Nanobody design against a probable nicotinate-nucleotide adenylyltransferase

The target was a probable nicotinate-nucleotide adenylyltransferase from Bacteria candidate phyla: MRPGATIPSSPTPWMSGGRRQRSAWKELKNRLGIIGGAFDPIHNGHLIIGQFVLEELKLDQIIFIPALNPPHKKPTTPYELRYEMTALAIQGNPKFIISDIEREISGITYTKVVIESLIQKKPGEYNLIIGADQYLEIDTWYEPEAIFKLVKVIVVPRPGYELTPELPFYQQIIRVNAPLIDISSTRIRELVKQGRSIRYLVPPPVAEYIEKKKLYQ

The starting nanobody, numbered sequentially along its chain, was: QVQLQESGGGLVQAGDSLRLSCAASGRIFSNSDFGWFRQAPGKEREFVAASRQLNYYADSVKGRFTISRNNAKNTVYLQMNSLKPEDTAVYYCVARQLYFDEERGTTVEEEYWGQGTQVTVSS

Predicted starting complex, target first:
């Protein structure tokens, strides 16, 4: 049970008679987290953040959404390989699911369009989980105002990225103080190119897949 | 803190409509969730409707009740059509806020309740 009954400063009518009601919001289901990205590759930083936010906000599931046709940087690794690595990474966690929803979108897979497609398929409370680095670029996204109307936007810290109240949408984001984790896909790709180990940076099945497919060499 | 004040209750006949209002005052409202709950005499409090990113309704009121909000006025509404004697209850406005507490360094969930407004539907 969620931290339950807070003792109010004055009695409320519904607490009389020794009967207690459940928290108002427990009757609302489908609290879903969204973690999008190129996942080139997905790494343990994504998984740790996903699990932390899942627990902190009492979400039912985290949906990992590999990017198909992102607006800014295009991954060099084919979508199918990035999707497979993501599926391997989350295997064994029933609260983590993967979605190929971006294959249903023509053209650039803007986050706003992805969110609309998800909501149309399955109504629920959606929580878009992004790092501070992504949030600092949010005014370059396609229709960010609409994103904030469609989902709650959850911002987790990233090393070297500070948030200040002057940033756009600052009053609308929900910060979650997840562990600072300095793992990046770019650094992982560099380590592989250098012939160095990525052990403990990604799940073992992902590391094995990268080697088998000769990715990032 | 957030304070909630309901209004618009009263005595009506079965089949009538009422519109409840809930004025919110205090801190942040724009990203808050709002809802309506009700408690009939001798019964447990029950969920009626919620306004989050989407609107949600209890099965017993779907198609008859509509929740809406005006963020500029910090006000939430419950339009109740085709009222039945079973809808007789005290109706409570509820707010849920989820925010980062700087002093605690954690994300906090707070729940606020109004005092309630009586709705009585006679047959």
């Amino acid at each position: 049970m969620r931290p339950g009954a807070t003792i109010p400063s004055s009695p409320t009518p519904w607490m009389s008679g020794g009967r207690r009601q459940r928290s108002a919001w427990k009757e609302l289901k489908n609290r879903l987290g969204i973690i999008g990205g190129a996942f080139d590759p997905i790494h343990n930083g994504h998984l740790i953040i996903g699990q932390f936010v899942l627990e902190e906000l009492k979400l039912d599931q985290i949906i990992f959404i590999p990017a198909l046709n992102p607006p800014h940087k295009k991954p060099t690794t084919p979508y199918e390989l990035r999707y497979e690595m993501t599926a391997l990474a989350i295997q064994g966690n029933p609260k983590f699911i993967i979605s190929d929803i971006e294959r249903e979108i023509s053209g650039i897979t803007y986050t706003k369009v992805v969110i609309e497609s998800l909501i149309q398929k399955k109504p629920g409370e959606y929580n878009l989980i992004i790092g501070a680095d992504q949030y600092l670029e949010i005014d370059t996204w396609y229709e960010p105002e609409a994103i904030f109307k469609l989902v709650k936007v959850i911002v987790v810290p990233r090393p070297g990225y500070e948030l200040t109240p002057e940033l756009p949408f600052y009053q609308q984001i929900i910060r979650v103080n997840a562990p600072l984790i300095d793992i990046s896909s770019t650094r992982i790709r560099e380590l592989v190119k250098q012939g160095r180990s990525i052990r403990y940076l990604v799940p073992p099945p992902v590391a094995e897949y990268i080697e088998k497919k000769k990715l990032y060499q | 803190q957030v304070q909630l004040q309901e209004s618009g209750g009263g005595l009506v006949q079965a089949g009538d409509s009422l519109r409840l209002s809930c004025a919110a005052s205090g801190r942040i409202f724009s990203n808050s969730d709002f809802g309506w709950f009700r408690q009939a005499p001798g019964k447990e409090r029950e969920f009626v409707a919620a306004s989050r990113q989407l609107n949600y309704y209890a099965d017993s009121v779907k198609g008859r009740f509509t929740i809406s909000r005006n963020n500029a006025k910090n006000t939430v509404y419950l339009q109740m059509n085709s009222l039945k004697p079973e809808d007789t209850a005290v109706y409570y406005c509820v707010a849920r806020q989820l925010y980062f507490d700087e002093e605690r360094g954690t994300t906090v969930e707070e729940e606020y309740w109004g005092q309630g407004t009586q709705v009585t539907v006679s047959s």

Every structure and outcome here came from computational prediction, and none was measured in an experiment.

Step 1. The binder mutations S30D and D33Q, both in CDR1, were predicted to weaken binding greatly. D33 had rested against target W25 and formed a salt bridge with target K152, while S30 had only grazed target Q171 and Q172. The variant could not be placed reliably on the target. Losing the charge that paired with K152 was a plausible cause, although the mutations were not tested separately. The starting design remained the baseline.

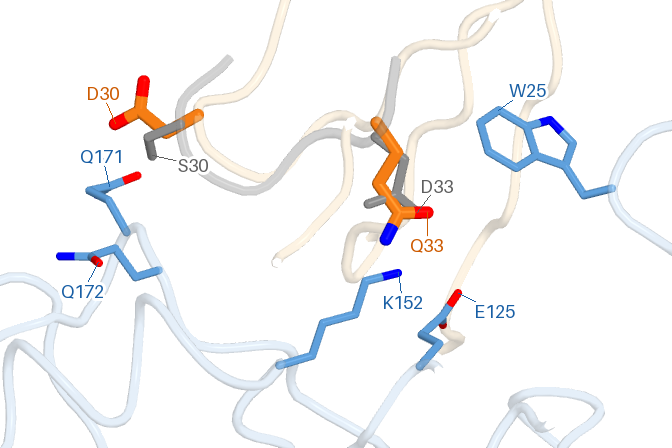
D33Q and S30D near target W25, E125, K152, Q171 and Q172, with old side chains in gray, new ones in orange and target residues in blue. In every panel, a dashed line is a polar contact in that particular model; some don't hold up in repeat predictions, and the text doesn't count them.

Step 2. With Q53T in CDR2 and L98I in CDR3, predicted affinity was higher. Threonine kept glutamine's packing against target L150 and V151 and added a hydrogen bond to the L150 backbone, suggesting that a short polar side chain suited this spot. I98 stayed against target I174 but gave up leucine's contact with target L57. Elsewhere, binder E111 and W113 picked up contacts with target A24. Both mutations entered the baseline.

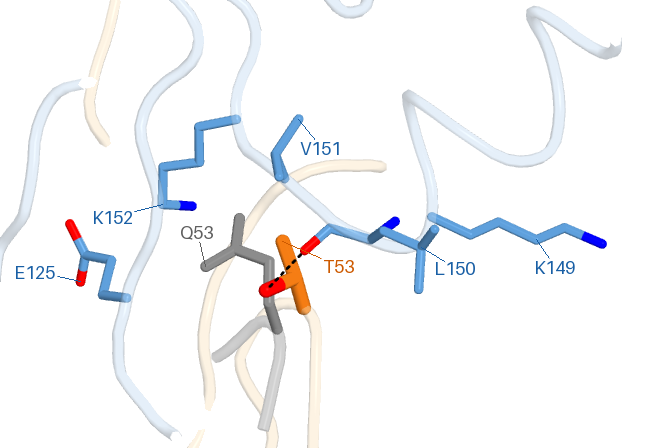
Q53T beside target E125, K149, L150, V151 and K152.

Step 3. N31D in CDR1 and R52H in CDR2 lowered predicted affinity. D31 kept a backbone hydrogen bond to target K152 but lost the bond to the target Q172 backbone, perhaps because aspartate lacks asparagine's amide donor. H52 lay against target E125 and K152, without arginine's salt bridge to E125 or its packing on target W25. The binder also shifted, and neither mutation was kept.

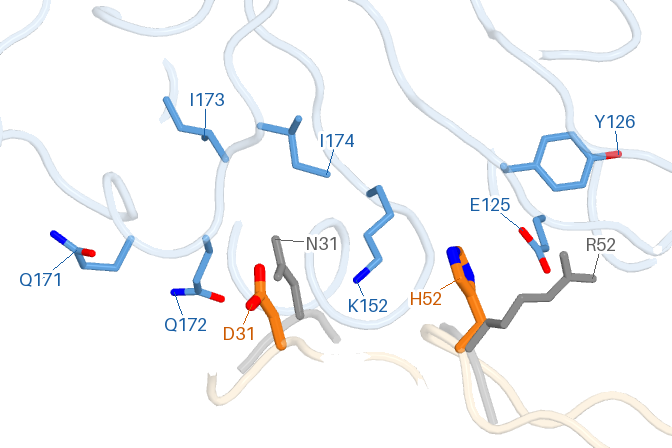
N31D and R52H with target residues including E125, K152 and Q172.

Step 4. Pairing N31K with G35D in CDR1 was predicted to weaken binding sharply. N31 had hydrogen-bonded to target K152 and Q172, and G35 had just brushed target W25. No dependable pose emerged, so any explanation was tentative: lysine may have been repelled by K152, or aspartate may have forced a charge into a space suited to glycine. The baseline stood.

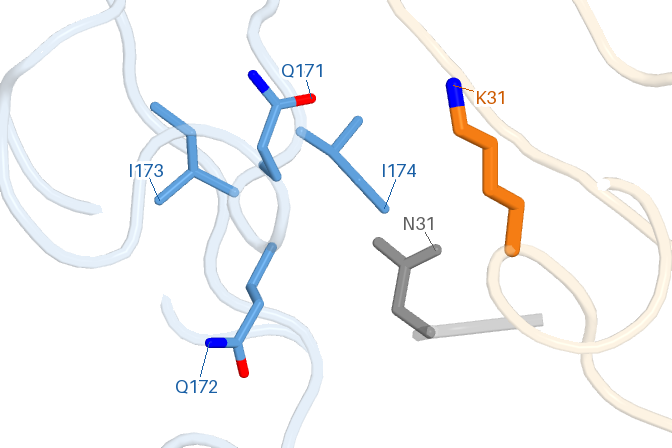
N31K, laid onto the earlier design's pose, with target Q171, Q172, I173 and I174.

Step 5. D33M in CDR1 and I98Y in CDR3 gave much lower predicted affinity. The modelled complex was too uncertain to reveal new contacts. Methionine could not replace D33's salt bridge with target K152, and tyrosine may have been too bulky where I98 had met target I174. The result echoed step 1, though again it did not isolate position 33. Both mutations were dropped.

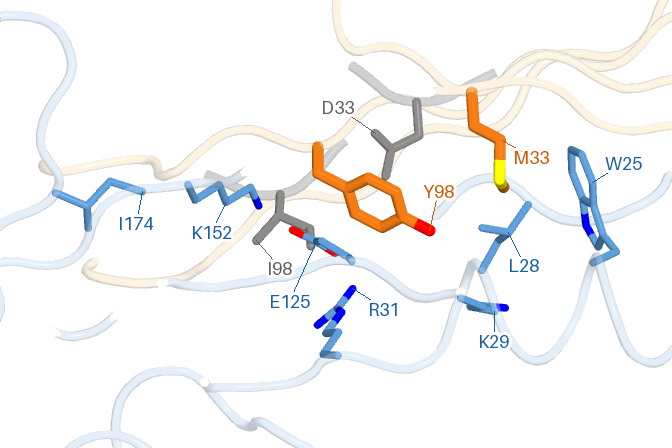
I98Y and D33M with target residues including W25, E125, K152 and I174.

Step 6. R52L in CDR2 and E109D in CDR3 were predicted to strengthen binding. Two salt bridges disappeared, from R52 to target E125 and from E109 to target R31, and D109 made no stable contact. However, leucine laid its nonpolar side chain against target W25, L28 and E125. The binder shifted, and its T53 traded the bond to target L150 for hydrogen bonds with E125. This rearrangement may have outweighed the lost charge pairs, and the variant became the baseline.

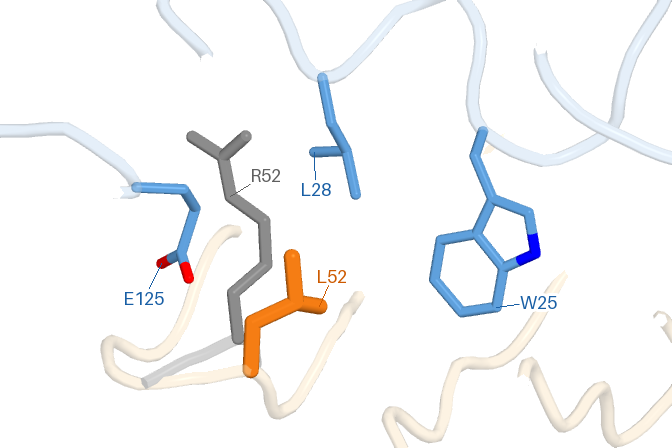
R52L beside target W25, L28 and E125.

Step 7. Predicted affinity fell with the CDR2 mutations T53K and Y56N. Both original residues had hydrogen-bonded to target E125, and the tyrosine had also packed against target L28. The long K53 instead lay along target K149 to K152 and bonded to the target F148 backbone, while the smaller N56 scarcely reached target G124. The new contacts apparently did not repay those lost around E125, and the baseline was unchanged.

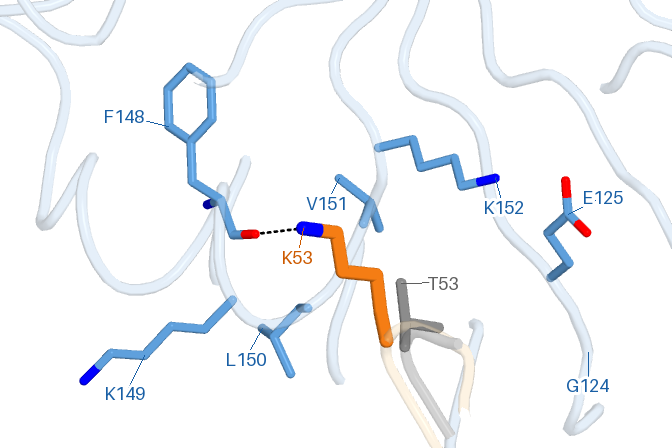
T53K with target G124, E125 and the stretch from F148 to K152.

Step 8. L54Q in CDR2 and T107V in CDR3 left predicted affinity about the same. Q54 exchanged packing against target P123 and G124 for a hydrogen bond to the G124 backbone. V107, lacking threonine's hydroxyl, lost the bond to the target R175 backbone but kept contact with target E56 and added target V176. These trades may have balanced out, and neither mutation was carried forward.

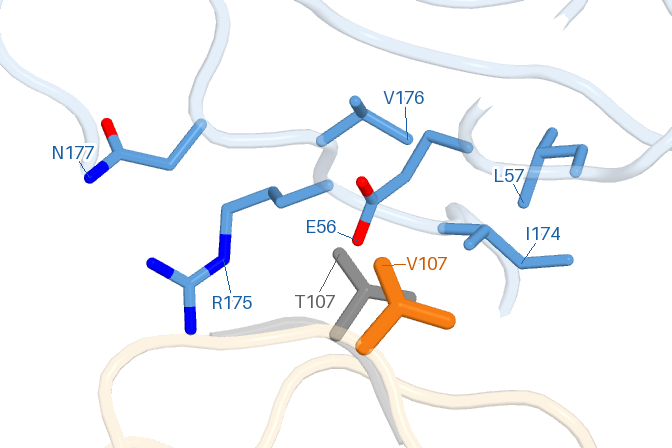
T107V with target residues including E56, R175 and V176.

Step 9. N31D in CDR1, this time with T53S in CDR2, was predicted to weaken binding severely. The variant had no trustworthy placement. N31D had already cost a hydrogen bond to target Q172 in step 3. Serine kept a hydroxyl but lacked the methyl group that may have helped T53 fit against target L150 and V151. Either change could have contributed, and both were discarded.

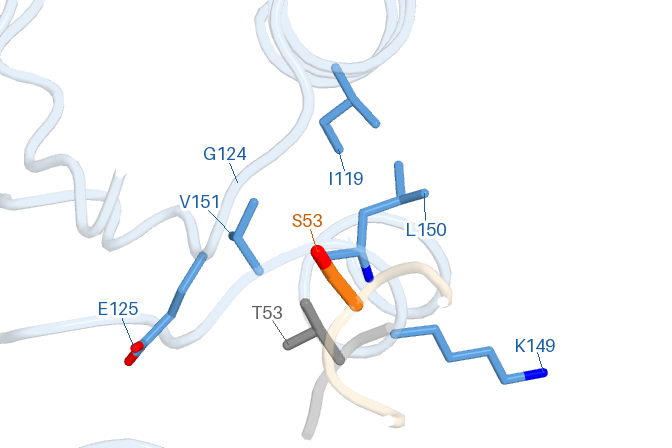
T53S with target residues including E125, L150 and V151.

Step 10. E102D and the reversion D109E, both in CDR3, raised predicted affinity. The shorter D102 preserved the salt bridge with target R175, while E109 made only glancing contact with target R31. As the pose shifted, binder T106 gained a hydrogen bond to target E56 and binder G105 lost one to target N177. These contacts did not clearly explain the gain. Both mutations joined the baseline.

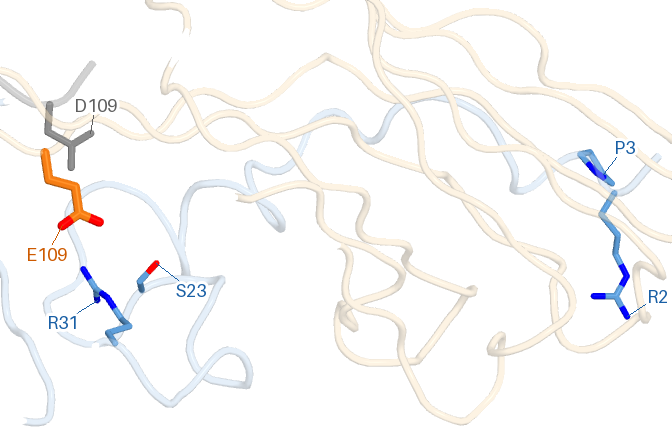
D109E with target R2, P3, S23 and R31.

Step 11. Combining T53L and Y56K in CDR2 with R96A in CDR3 made predicted affinity much lower. L53 kept its backbone bond to target E125 but lost the side-chain bond and the packing against target L150 and V151. K56 bonded to the target L28 backbone in place of tyrosine's broader contacts with L28 and E125. A96 still touched target W25. The CDR2 losses offered a likely explanation, though not an isolated one, and the baseline was retained.

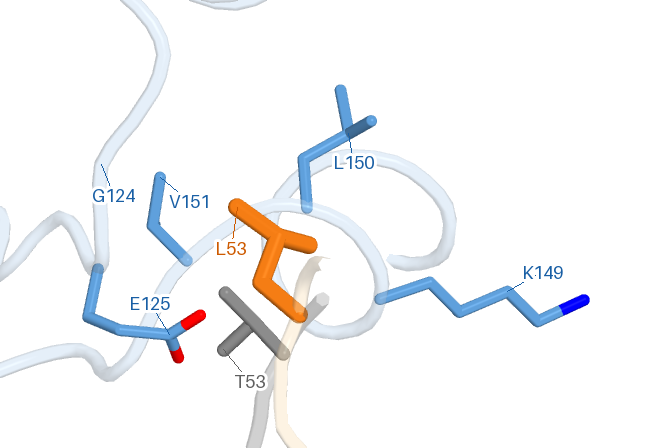
T53L with target G124, E125, K149, L150 and V151.

Step 12. R96V and F100H in CDR3 were predicted to weaken binding. V96 still met target W25, and H100 still lay against target R175 and N177. Removing arginine even relieved a close approach to the like-charged target R31, so the local contacts explained little. Binder E111 did lose its hydrogen bond to W25, which may have mattered. Neither mutation was adopted.

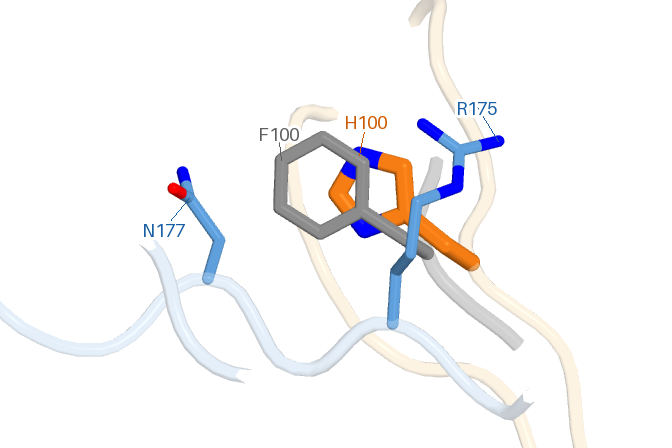
F100H beside target R175 and N177.

Step 13. A large drop in predicted affinity followed S30L in CDR1 with D102S and E110N in CDR3. None of the new residues held a lasting contact with the target. S30 and E110 had made little or no contact before, whereas D102 had paired with target R175, making that lost salt bridge the likeliest cause. CDR2 also lost some packing as the binder moved. The baseline stayed in place.

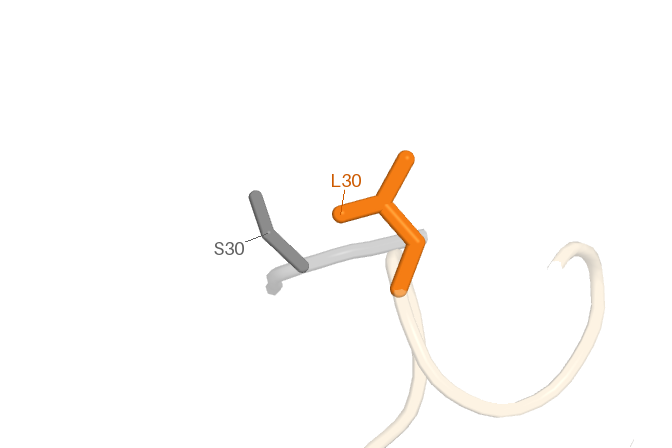
S30L, with the old binder laid onto the new pose and no target residue near enough to draw.

Step 14. G35T in CDR1, Y56G in CDR2 and G105N in CDR3 were together predicted to weaken binding greatly. Removing the tyrosine side chain erased its contacts with target L28 and E125, and in the shifted pose binder L52 lost its packing on target W25 and E125. T35 only skimmed L28. N105 gained a hydrogen bond to target N177, apparently too little to compensate. The variant was set aside.

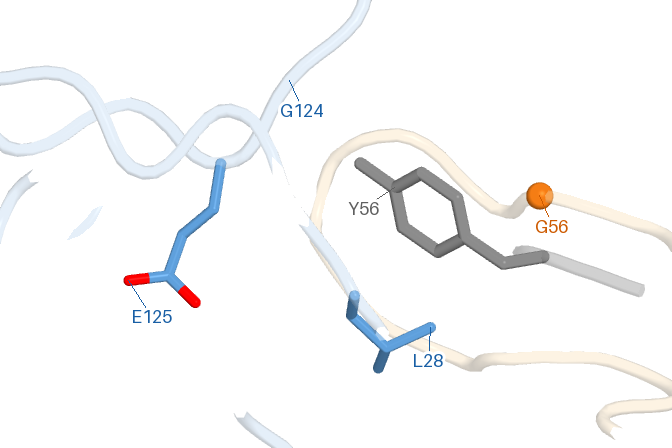
Y56G beside target L28, G124 and E125.

Step 15. L52V in CDR2, with the reversion D102E and E109I in CDR3, gave higher predicted affinity. V52 touched only target E125, giving up target W25 and L28, and E102 maintained the salt bridge with target R175. I109 packed against target L57 and K58, where glutamate had hardly engaged the target. Binder T53 also returned from E125 to the target L150 backbone. The new nonpolar contact at 109 was a plausible source of the gain, though it was not tested alone. All three mutations were kept.

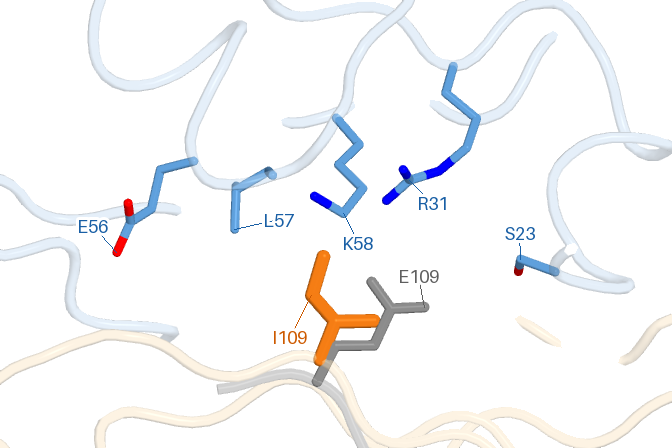
E109I with target S23, R31, E56, L57 and K58.

The design from step 15 was the best overall, with a confidently modelled interface and much higher predicted affinity than the start. Its net mutations were R52V, Q53T, L98I and E109I: QVQLQESGGGLVQAGDSLRLSCAASGRIFSNSDFGWFRQAPGKEREFVAASVTLNYYADSVKGRFTISRNNAKNTVYLQMNSLKPEDTAVYYCVARQIYFDEERGTTVIEEYWGQGTQVTVSS

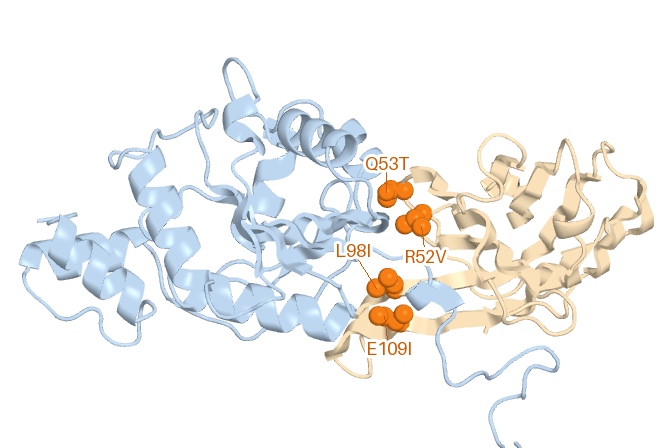
The final complex, with the target in pale blue, the binder in pale orange and side chains that differ from the start as orange spheres.

The predictions favored a binder that surrounded target W25, here with D33, A50, V94, R96 and E111, while framework residues met target R22, A24 and E27. They favored acidic partners for two target charges: aspartate at binder position 33 for K152, and either aspartate or glutamate at 102 for R175. In CDR2, the preferred combination was an aliphatic residue at 52, threonine at 53 and tyrosine at 56, supplying packing and hydrogen bonds around target E125 and L150. In CDR3, it was nonpolar side chains at 98, 100 and 109, against target I174, R175 and L57 respectively.

Predicted affinity was lower in every variant that neutralized binder position 33 or 102, enlarged G35, or replaced N31, T53, Y56 or R96. Because those mutations always came with others, the predictions argued for avoiding them without establishing the cost of any one alone.